# Mutating a nanobody against a Halomonadaceae amidohydrolase-related protein

The target is an amidohydrolase-related domain-containing protein from Halomonadaceae.

Target sequence: MSKIVDAHAHVFTHQCQFANNPRHCPSYEAPLTTYLDLLDRWGIAHGVLVQPSFLGTHNDYLMECLRRHPKRLRGVAVLDPRVDDDELDEMETLGIQGSRLNWIGRTVDALQASQWRDLFCRLESRRWHVEIQAEGNTLLSILDLLAQWELDLVIDHFGRPKDNAWRDPVIDRLCEGKESQRYWVKCSAPYRSQGDGLSDVSKRLLESLGPHRLMWGSDWPWTEHEHLYSYEKALHDIGQWIPESELEQVTSETARRFYGFDG

Starting nanobody, numbered sequentially along the chain: QVQLQESGGGLVQPGGSLRLSCAASGRDFTIAIASWFRQAPGKEREFVAVAIGPGVFAFYADSVQGRFTVSRDDAKNTVYLQMNSLKPEDTAVYYCAIVVPNSRGEFSDYWGQGTQVTVSA

This is the structural model for those sequences.
């Protein structure tokens, strides 16, 4: 296997406990064994499993996957803000050191509640990162809120820009904000934003944040977009967005360092 | 529509070299991804190398890193695997695979028939 890391993928089965009232529930399974076969097919050494939104805070399958492959996989959970420290300790032992906020179409006001602020303090103390799926003004507001803590912040899917690289307020904030040294960006999932123009977004991010703050992810299995994407397309796209001289850093070393993979 | 033919396999002594060729034929296509896989007797097919785009971004299985080099000649629609410092554990059938985009951005996989490489101790 190579040194490549897929920094963003999802796994689930029909046996998983699903969130109450998910907006989307896939009709198919994406089990760990299928994902590992994809990694093996392309010689990819490591994967980072991110809890899918439709499984909510039921991280049981994610944790089981990490328990079975502790050297190959790392994880990002979705947390209830009242999660106890014993559960966080167990997650950390399994290779989870981050929590994802799924804030598409939601207001930031919910994150102002005392239990969320307490969670952010606990994540800060543990040196866990926060991964953010949000866009537009919501993403900007979350970045403003999280500036109160010393947290590493992972921005999903280029920050889901809605405008070109030179006019998008999110890209401006990531590149020119006073907290920009705390940002990592996942170069992934072009179908979740304005896909044509991501080469310019990538160029701008490389110039301001540097390749050591960018990491590649497949976003497998491309929920709601399975007919538009493939693992092959994900591999091709990172080569289109990132210059050859930077590709080893973005496809391997950034994520290896960030998620603590050996070798 | 696109057909692949591997060649260049054969019998070689440990420490020797071989160059595999994968000639692609067909009408009006471009190679987006070129890759090599291998399958030893009684084992599953495994990844060897991949080259992405015309810019020669390539990565390799750890077992062949530093010994094998993938390359391509777009004028001839041919993909190569230069294999140096061959070891008995490199004995396998080697398969070329290419990924070709269509005008709608959809990617199609094409696989060759394989060529035997034997490294005798």
């Amino acid at each position: 296997m190579s040194k490549i890391v897929d920094a963003h993928a999802h796994v689930f089965t029909h046996q998983c406990q699903f969130a109450n009232n998910p907006r989307h529930c896939p009709s198919y399974e994406a089990p760990l064994t299928t994902y590992l076969d994809l990694l093996d097919r392309w010689g990819i050494a490591h994967g980072v499993l991110v809890q899918p939104s439709f499984l909510g805070t039921h991280n049981d399958y994610l944790m089981e996957c990490l328990r079975r492959h502790p050297k190959r996989l790392r994880g990002v959970a979705v947390l209830d803000p009242r999660v106890d420290d014993d559960e966080l300790d167990e997650m950390e032992t399994l290779g989870i050191q981050g929590s994802r906020l799924n804030w598409i179409g939601r207001t930031v006001d919910a994150l102002q509640a005392s239990q969320w602020r307490d969670l952010f303090c606990r994540l800060e103390s543990r040196r866990w990162h926060v991964e953010i799926q949000a866009e537009g003004n919501t993403l900007l507001s979350i970045l403003d809120l999280l500036a109160q803590w010393e947290l590493d912040l992972v921005i999903d899917h280029f920050g889901r820009p809605k405008d070109n690289a030179w006019r998008d307020p999110v890209i401006d904030r990531l590149c020119e904000g006073k907290e920009s040294q705390r940002y990592w960006v996942k170069c992934s999932a072009p179908y979740r934003s304005q896909g044509d123009g991501l080469s310019d977004v990538s160029k701008r991010l490389l110039e301001s944040l540097g390749p050591h703050r960018l990491m590649w992810g497949s976003d497998w299995p491309w929920t709601e977009h399975e007919h538009l994407y493939s693992y092959e397309k994900a591999l091709h796209d990172i080569g289109q967005w990132i210059p050859e001289s930077e590709l080893e850093q973005v496809t391997s070393e950034t994520a290896r360092r960030f998620y603590g993979f050996d070798g | 529509q696109v057909q692949l033919q591997e060649s260049g396999g054969g019998l070689v002594q440990p420490g020797g070299s071989l160059r595999l060729s994968c000639a692609a034929s067909g009408r009006d296509f471009t190679i987006a991804i070129a890759s090599w896989f291998r399958q030893a007797p009684g084992k599953e097919r495994e990844f060897v190398a991949v080259a992405i785009g015309p810019g020669v971004f390539a990565f390799y299985a750890d077992s062949v890193q530093g010994r094998f080099t993938v390359s391509r000649d777009d004028a001839k629609n041919t993909v190569y695997l230069q294999m140096n410092s061959l070891k008995p554990e490199d004995t396998a059938v080697y398969y070329c695979a290419i990924v070709v985009p269509n005008s709608r951005g959809e990617f199609s996989d094409y696989w060759g028939q394989g060529t035997q490489v034997t490294v005798s101790a």

All structures and outcomes here come from a structural model and are plausible predictions that no experiment has checked.

Round 1. R104P+S108Y, in CDR3 of the starting nanobody, is strongly disfavored by the calculation. Neither original residue has a steady contact with the target, yet the model can no longer place the mutant with confidence. Lost contacts at these positions do not explain the result. Proline may restrict the loop's backbone, or tyrosine may crowd its neighbors, but the two effects cannot be separated.

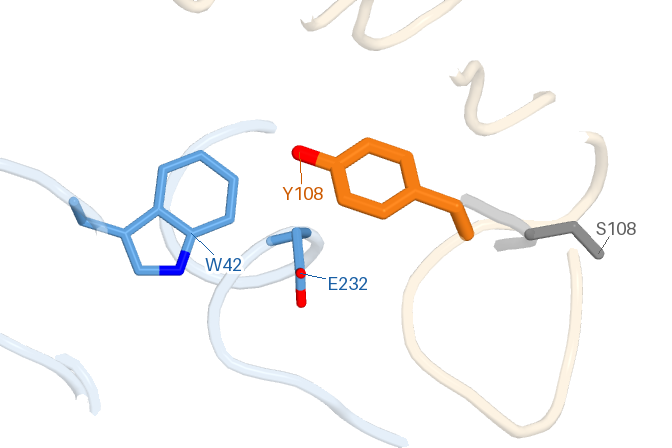
S108Y near target W42 and E232, with the old side chain in gray, the new one in orange and the target's residues in blue. Throughout, dashed lines are the polar contacts of just the one model drawn; a bond that most other predictions lack is treated as absent in the text.

Round 2. F57I+F107L, again on the starting design, is predicted to be very harmful. Before the change, F57 in CDR2 rests against target L247, and F107 in CDR3 lies across target E232, K233 and H236. Afterward, no reliable binding mode emerges. Both replacements stay hydrophobic but give up a broad, flat ring, so size or shape may matter at one or both sites.

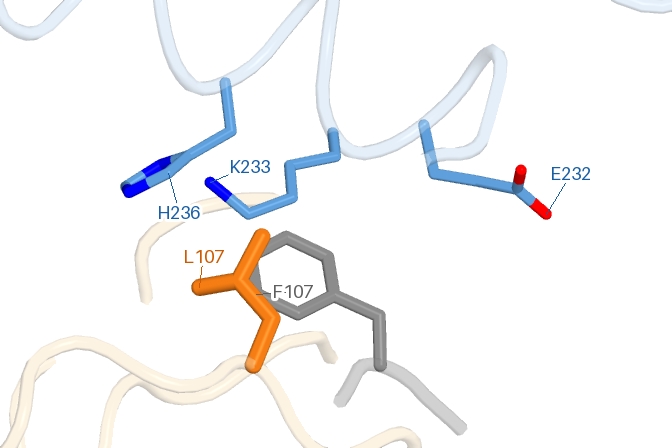
F107L beside target E232, K233 and H236.

Round 3. I33N, in CDR1, is heavily disfavored. The starting isoleucine sits against target W42 and E232, whereas the asparagine mutant has no well-defined position on the target. Asparagine is similar in size but polar, and it probably pays to shed water at a site better suited to a hydrocarbon side chain.

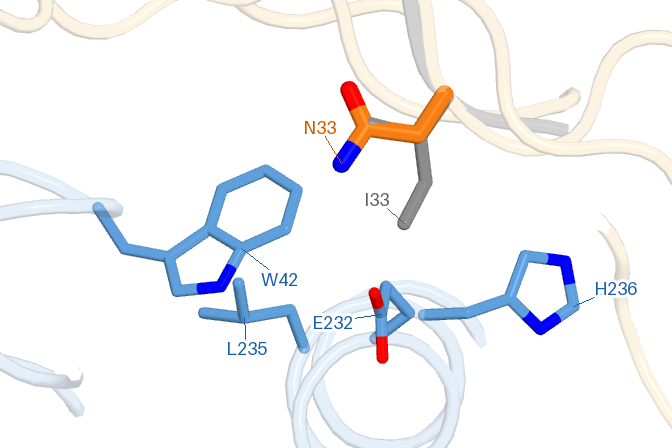
I33N laid onto the earlier design's pose, with target W42, E232, L235 and H236.

Round 4. I33Y puts an aromatic ring at the same position, and the calculation strongly disfavors it. Isoleucine's packing against target W42 and E232 gives way to an uncertain complex. Tyrosine can pack well against tryptophan, but here it may be too long, or its hydroxyl may lack a partner.

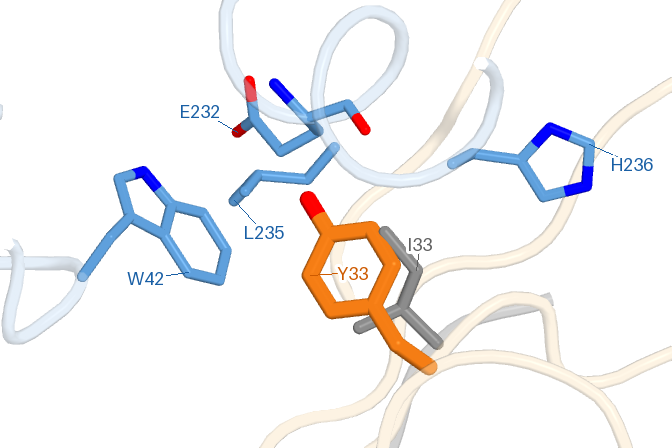
I33Y among target W42, E232, L235 and H236.

Round 5. For F57I+F59L, both in CDR2, the predicted harm is large. In the starting design F57 contacts target L247 and F59 contacts target I4, and with both rings gone the nanobody cannot be placed reliably. Smaller aliphatic side chains may cover this hydrophobic surface poorly. F57I also appears in round 2, which makes it a suspect, but it is not tested alone.

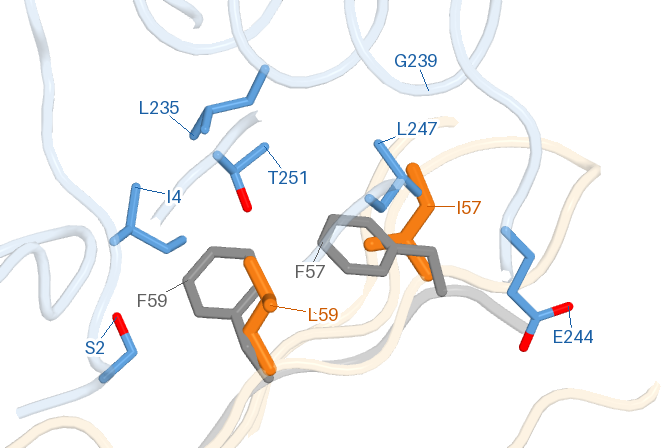
F57I+F59L with surrounding target residues, including I4, L235, L247 and T251.

Round 6. I33H is predicted to be very harmful, so the starting sequence remains the best design so far. No dependable arrangement replaces the isoleucine's contacts with target W42 and E232. Histidine is smaller than tyrosine but still rigid and polar. Taken with rounds 3 and 4, this suggests that the site accepts polar groups or rings poorly.

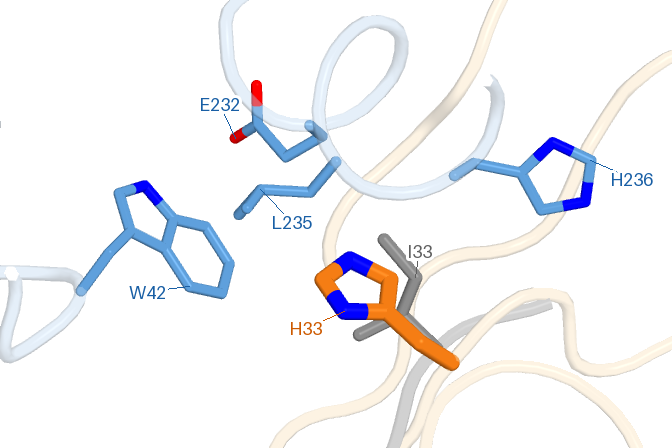
I33H superimposed on the earlier design's pose, next to target W42, E232, L235 and H236.

Round 7. I33L is favored by the calculation and gives the new best design so far. Where isoleucine meets target W42 and E232, leucine meets E232, L235 and H236. The neighboring nanobody residue A32 also gains a backbone hydrogen bond to target H236. Leucine keeps the size and nonpolar character of isoleucine but branches one carbon farther from the backbone, which appears to seat CDR1 better against this target helix.

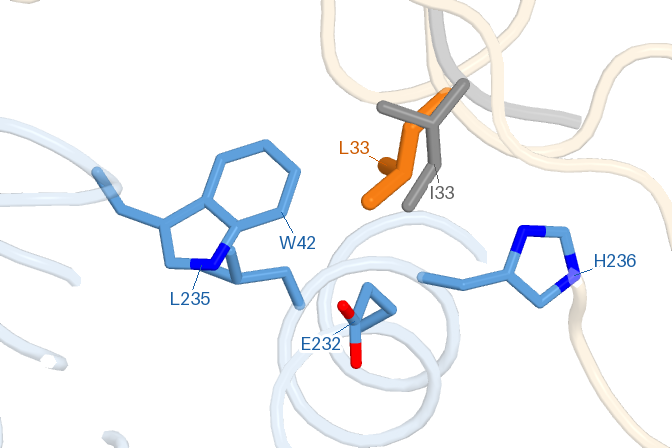
I33L with target W42, E232, L235 and H236.

Round 8. D109E, added to CDR3 of the I33L design, is predicted to be helpful and is kept. The aspartate lies near target E232, a like charge, with no salt bridge to compensate. Glutamate is still near E232 but also forms a salt bridge with target R41. Since the charge is unchanged, the benefit probably comes from the extra methylene, which lets the carboxylate reach the arginine.

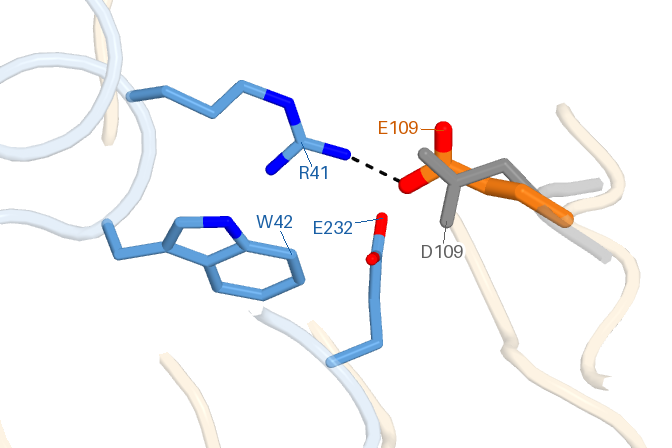
D109E alongside target R41, W42 and E232.

Round 9. G53V+V56S changes CDR2, and the calculation favors the pair, which joins I33L+D109E in the best design so far. G53 only grazes target G239 and Q240, while V53 makes a backbone hydrogen bond to Q240. S56 keeps the backbone hydrogen bond that V56 makes to target E244 and adds another through its hydroxyl. Farther away, framework Q65 comes to rest on target M1. Valine may steady a flexible loop, and serine plausibly suits an acidic neighbor, but this round cannot assign the gain to either.

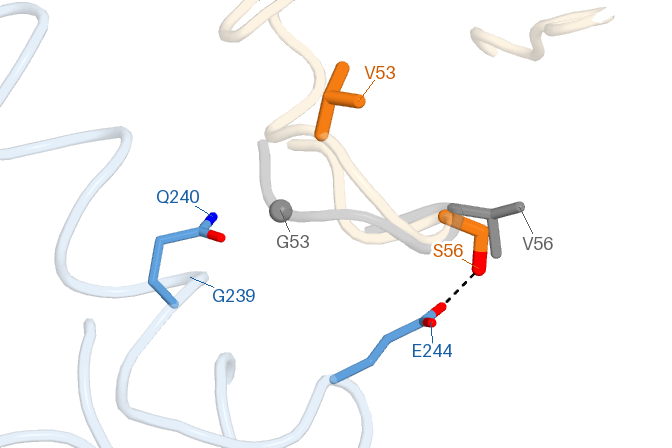
G53V+V56S near target G239, Q240 and E244.

Round 10. F107T is predicted to be harmless, though it brings no gain and F107 stays. The phenylalanine covers target E232, K233 and H236, whereas threonine only brushes S230, E232 and K233. Losing that packing without a penalty suggests that the ring contributes little against this polar stretch of helix. It also hints that the harm in round 2 owes more to F57I, although leucine and threonine need not behave alike.

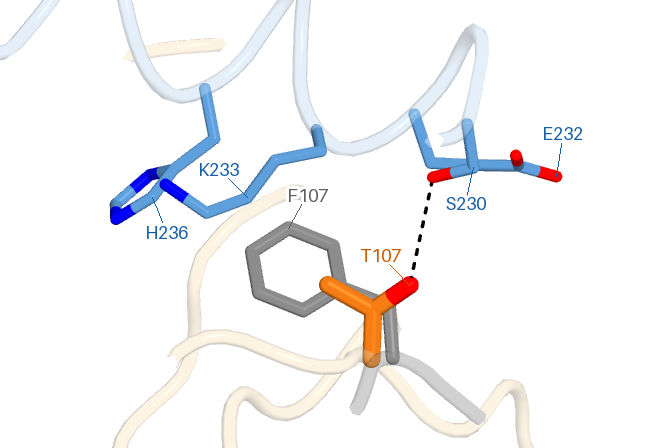
F107T beside target S230, E232, K233 and H236.

Round 11. S56K is neither favored nor disfavored, and S56 is retained. Lysine keeps the backbone hydrogen bond to target E244 but loses the side-chain one, and it forms no salt bridge despite its opposite charge. Elsewhere, nanobody F59 picks up target S2, and nanobody D62 gains packing and a backbone hydrogen bond with target M1 as Q65 loses its contact there. Either the serine's hydroxyl matters little or these shifts make up for it.

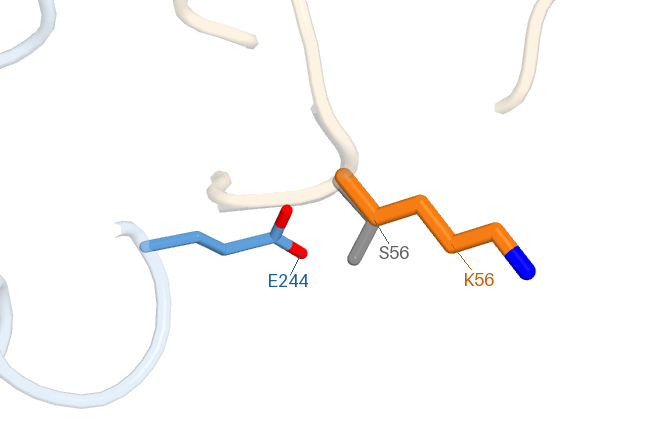
S56K next to target E244.

Round 12. I52D+F57M, in CDR2, is strongly disfavored relative to the best design so far. I52 makes only light contact with target L235, H236, I238 and G239. F57 lies against target L247 and E248 and has a backbone hydrogen bond to E244. The model finds no convincing placement for the mutant. Aspartate may bring a charge into a partly nonpolar space, and flexible methionine may be a poor substitute for the ring. Either could account for the result.

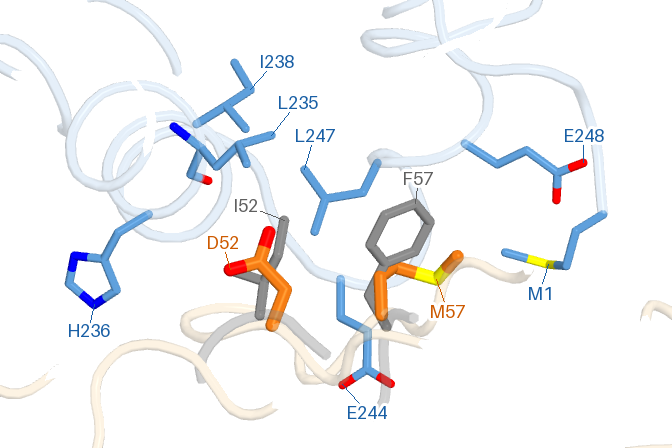
I52D+F57M laid onto the earlier design's pose, with target residues including L235, H236, I238, E244, L247 and E248.

Round 13. L33F+S56V is predicted to do substantial harm. F33 touches the same target residues as L33 does in the best design so far: W42, E232, L235 and H236. V56, however, loses the serine's hydrogen bonding to target E244. Nanobody A32, F47 and F57 also lose their packing on target H236, R41 and E248, respectively, although nanobody S35 gains a hydrogen bond to R41. Valine at 56 is tolerated in earlier designs, so the larger ring at 33 may be wedging the surfaces apart, but neither mutation is isolated here.

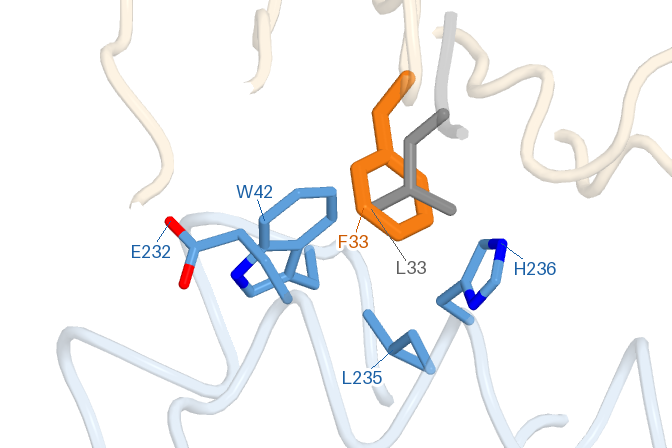
L33F among target W42, E232, L235 and H236.

Round 14. A58V, in CDR2, is disfavored by the calculation and is not kept. Alanine has only a faint contact with target M1, and valine has no steady one. Nanobody F59 gains packing on target T251, and D62 gains a backbone hydrogen bond with target M1. Against that, the nanobody loses the packing of F47 on target R41 and of Q65 on target M1, along with the backbone hydrogen bond from S56 to target E244. The bulkier, branched side chain seems to act indirectly, perhaps by shifting the strand between F57 and F59.

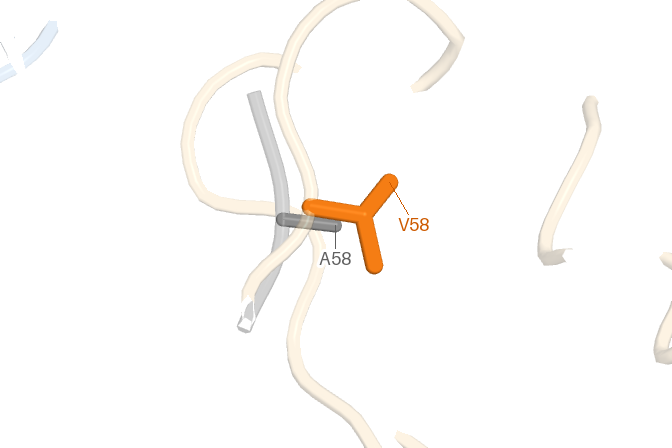
A58V, with no target residue close enough to be drawn.

The best design overall is the one from round 9, carrying I33L+G53V+V56S+D109E. The calculation strongly favors it over the start, and its interface is predicted with confidence.

Final sequence: QVQLQESGGGLVQPGGSLRLSCAASGRDFTIALASWFRQAPGKEREFVAVAIVPGSFAFYADSVQGRFTVSRDDAKNTVYLQMNSLKPEDTAVYYCAIVVPNSRGEFSEYWGQGTQVTVSA

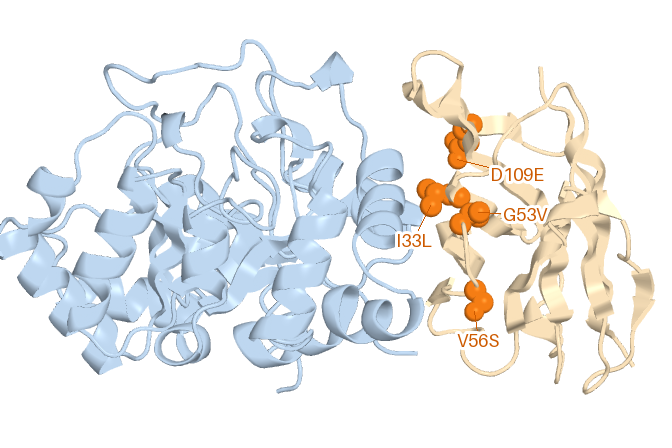
The whole final complex, with the target in pale blue, the nanobody in pale orange and the side chains that differ from the start as orange spheres.

Against this target, the predictions favor closely fitted hydrophobic packing supported by polar contacts. Nanobody position 33, facing target W42, E232, L235 and H236, does best with leucine among the residues tried. Nanobody F37, F47 and V50 cover the target's R41 to G43 stretch, though their importance is untested. F57 lies on target L247 and E248, and F59 on target I4, I44 and L235. Keeping both rings is the safer choice, with the caveat that the evidence comes from paired mutations.

Among polar contacts, the predictions favor glutamate at 109, long enough to reach target R41, and the pairing of V53 with S56, which hydrogen bond to target Q240 and E244. Nanobody D62 adds a modelled salt bridge with target K3. There is some freedom at 56, which accepts lysine, and at 107, which accepts threonine. The predictions argue against polar or aromatic side chains at 33, valine at 58, and the combinations I52D+F57M and R104P+S108Y, so even residues with little direct contact need care.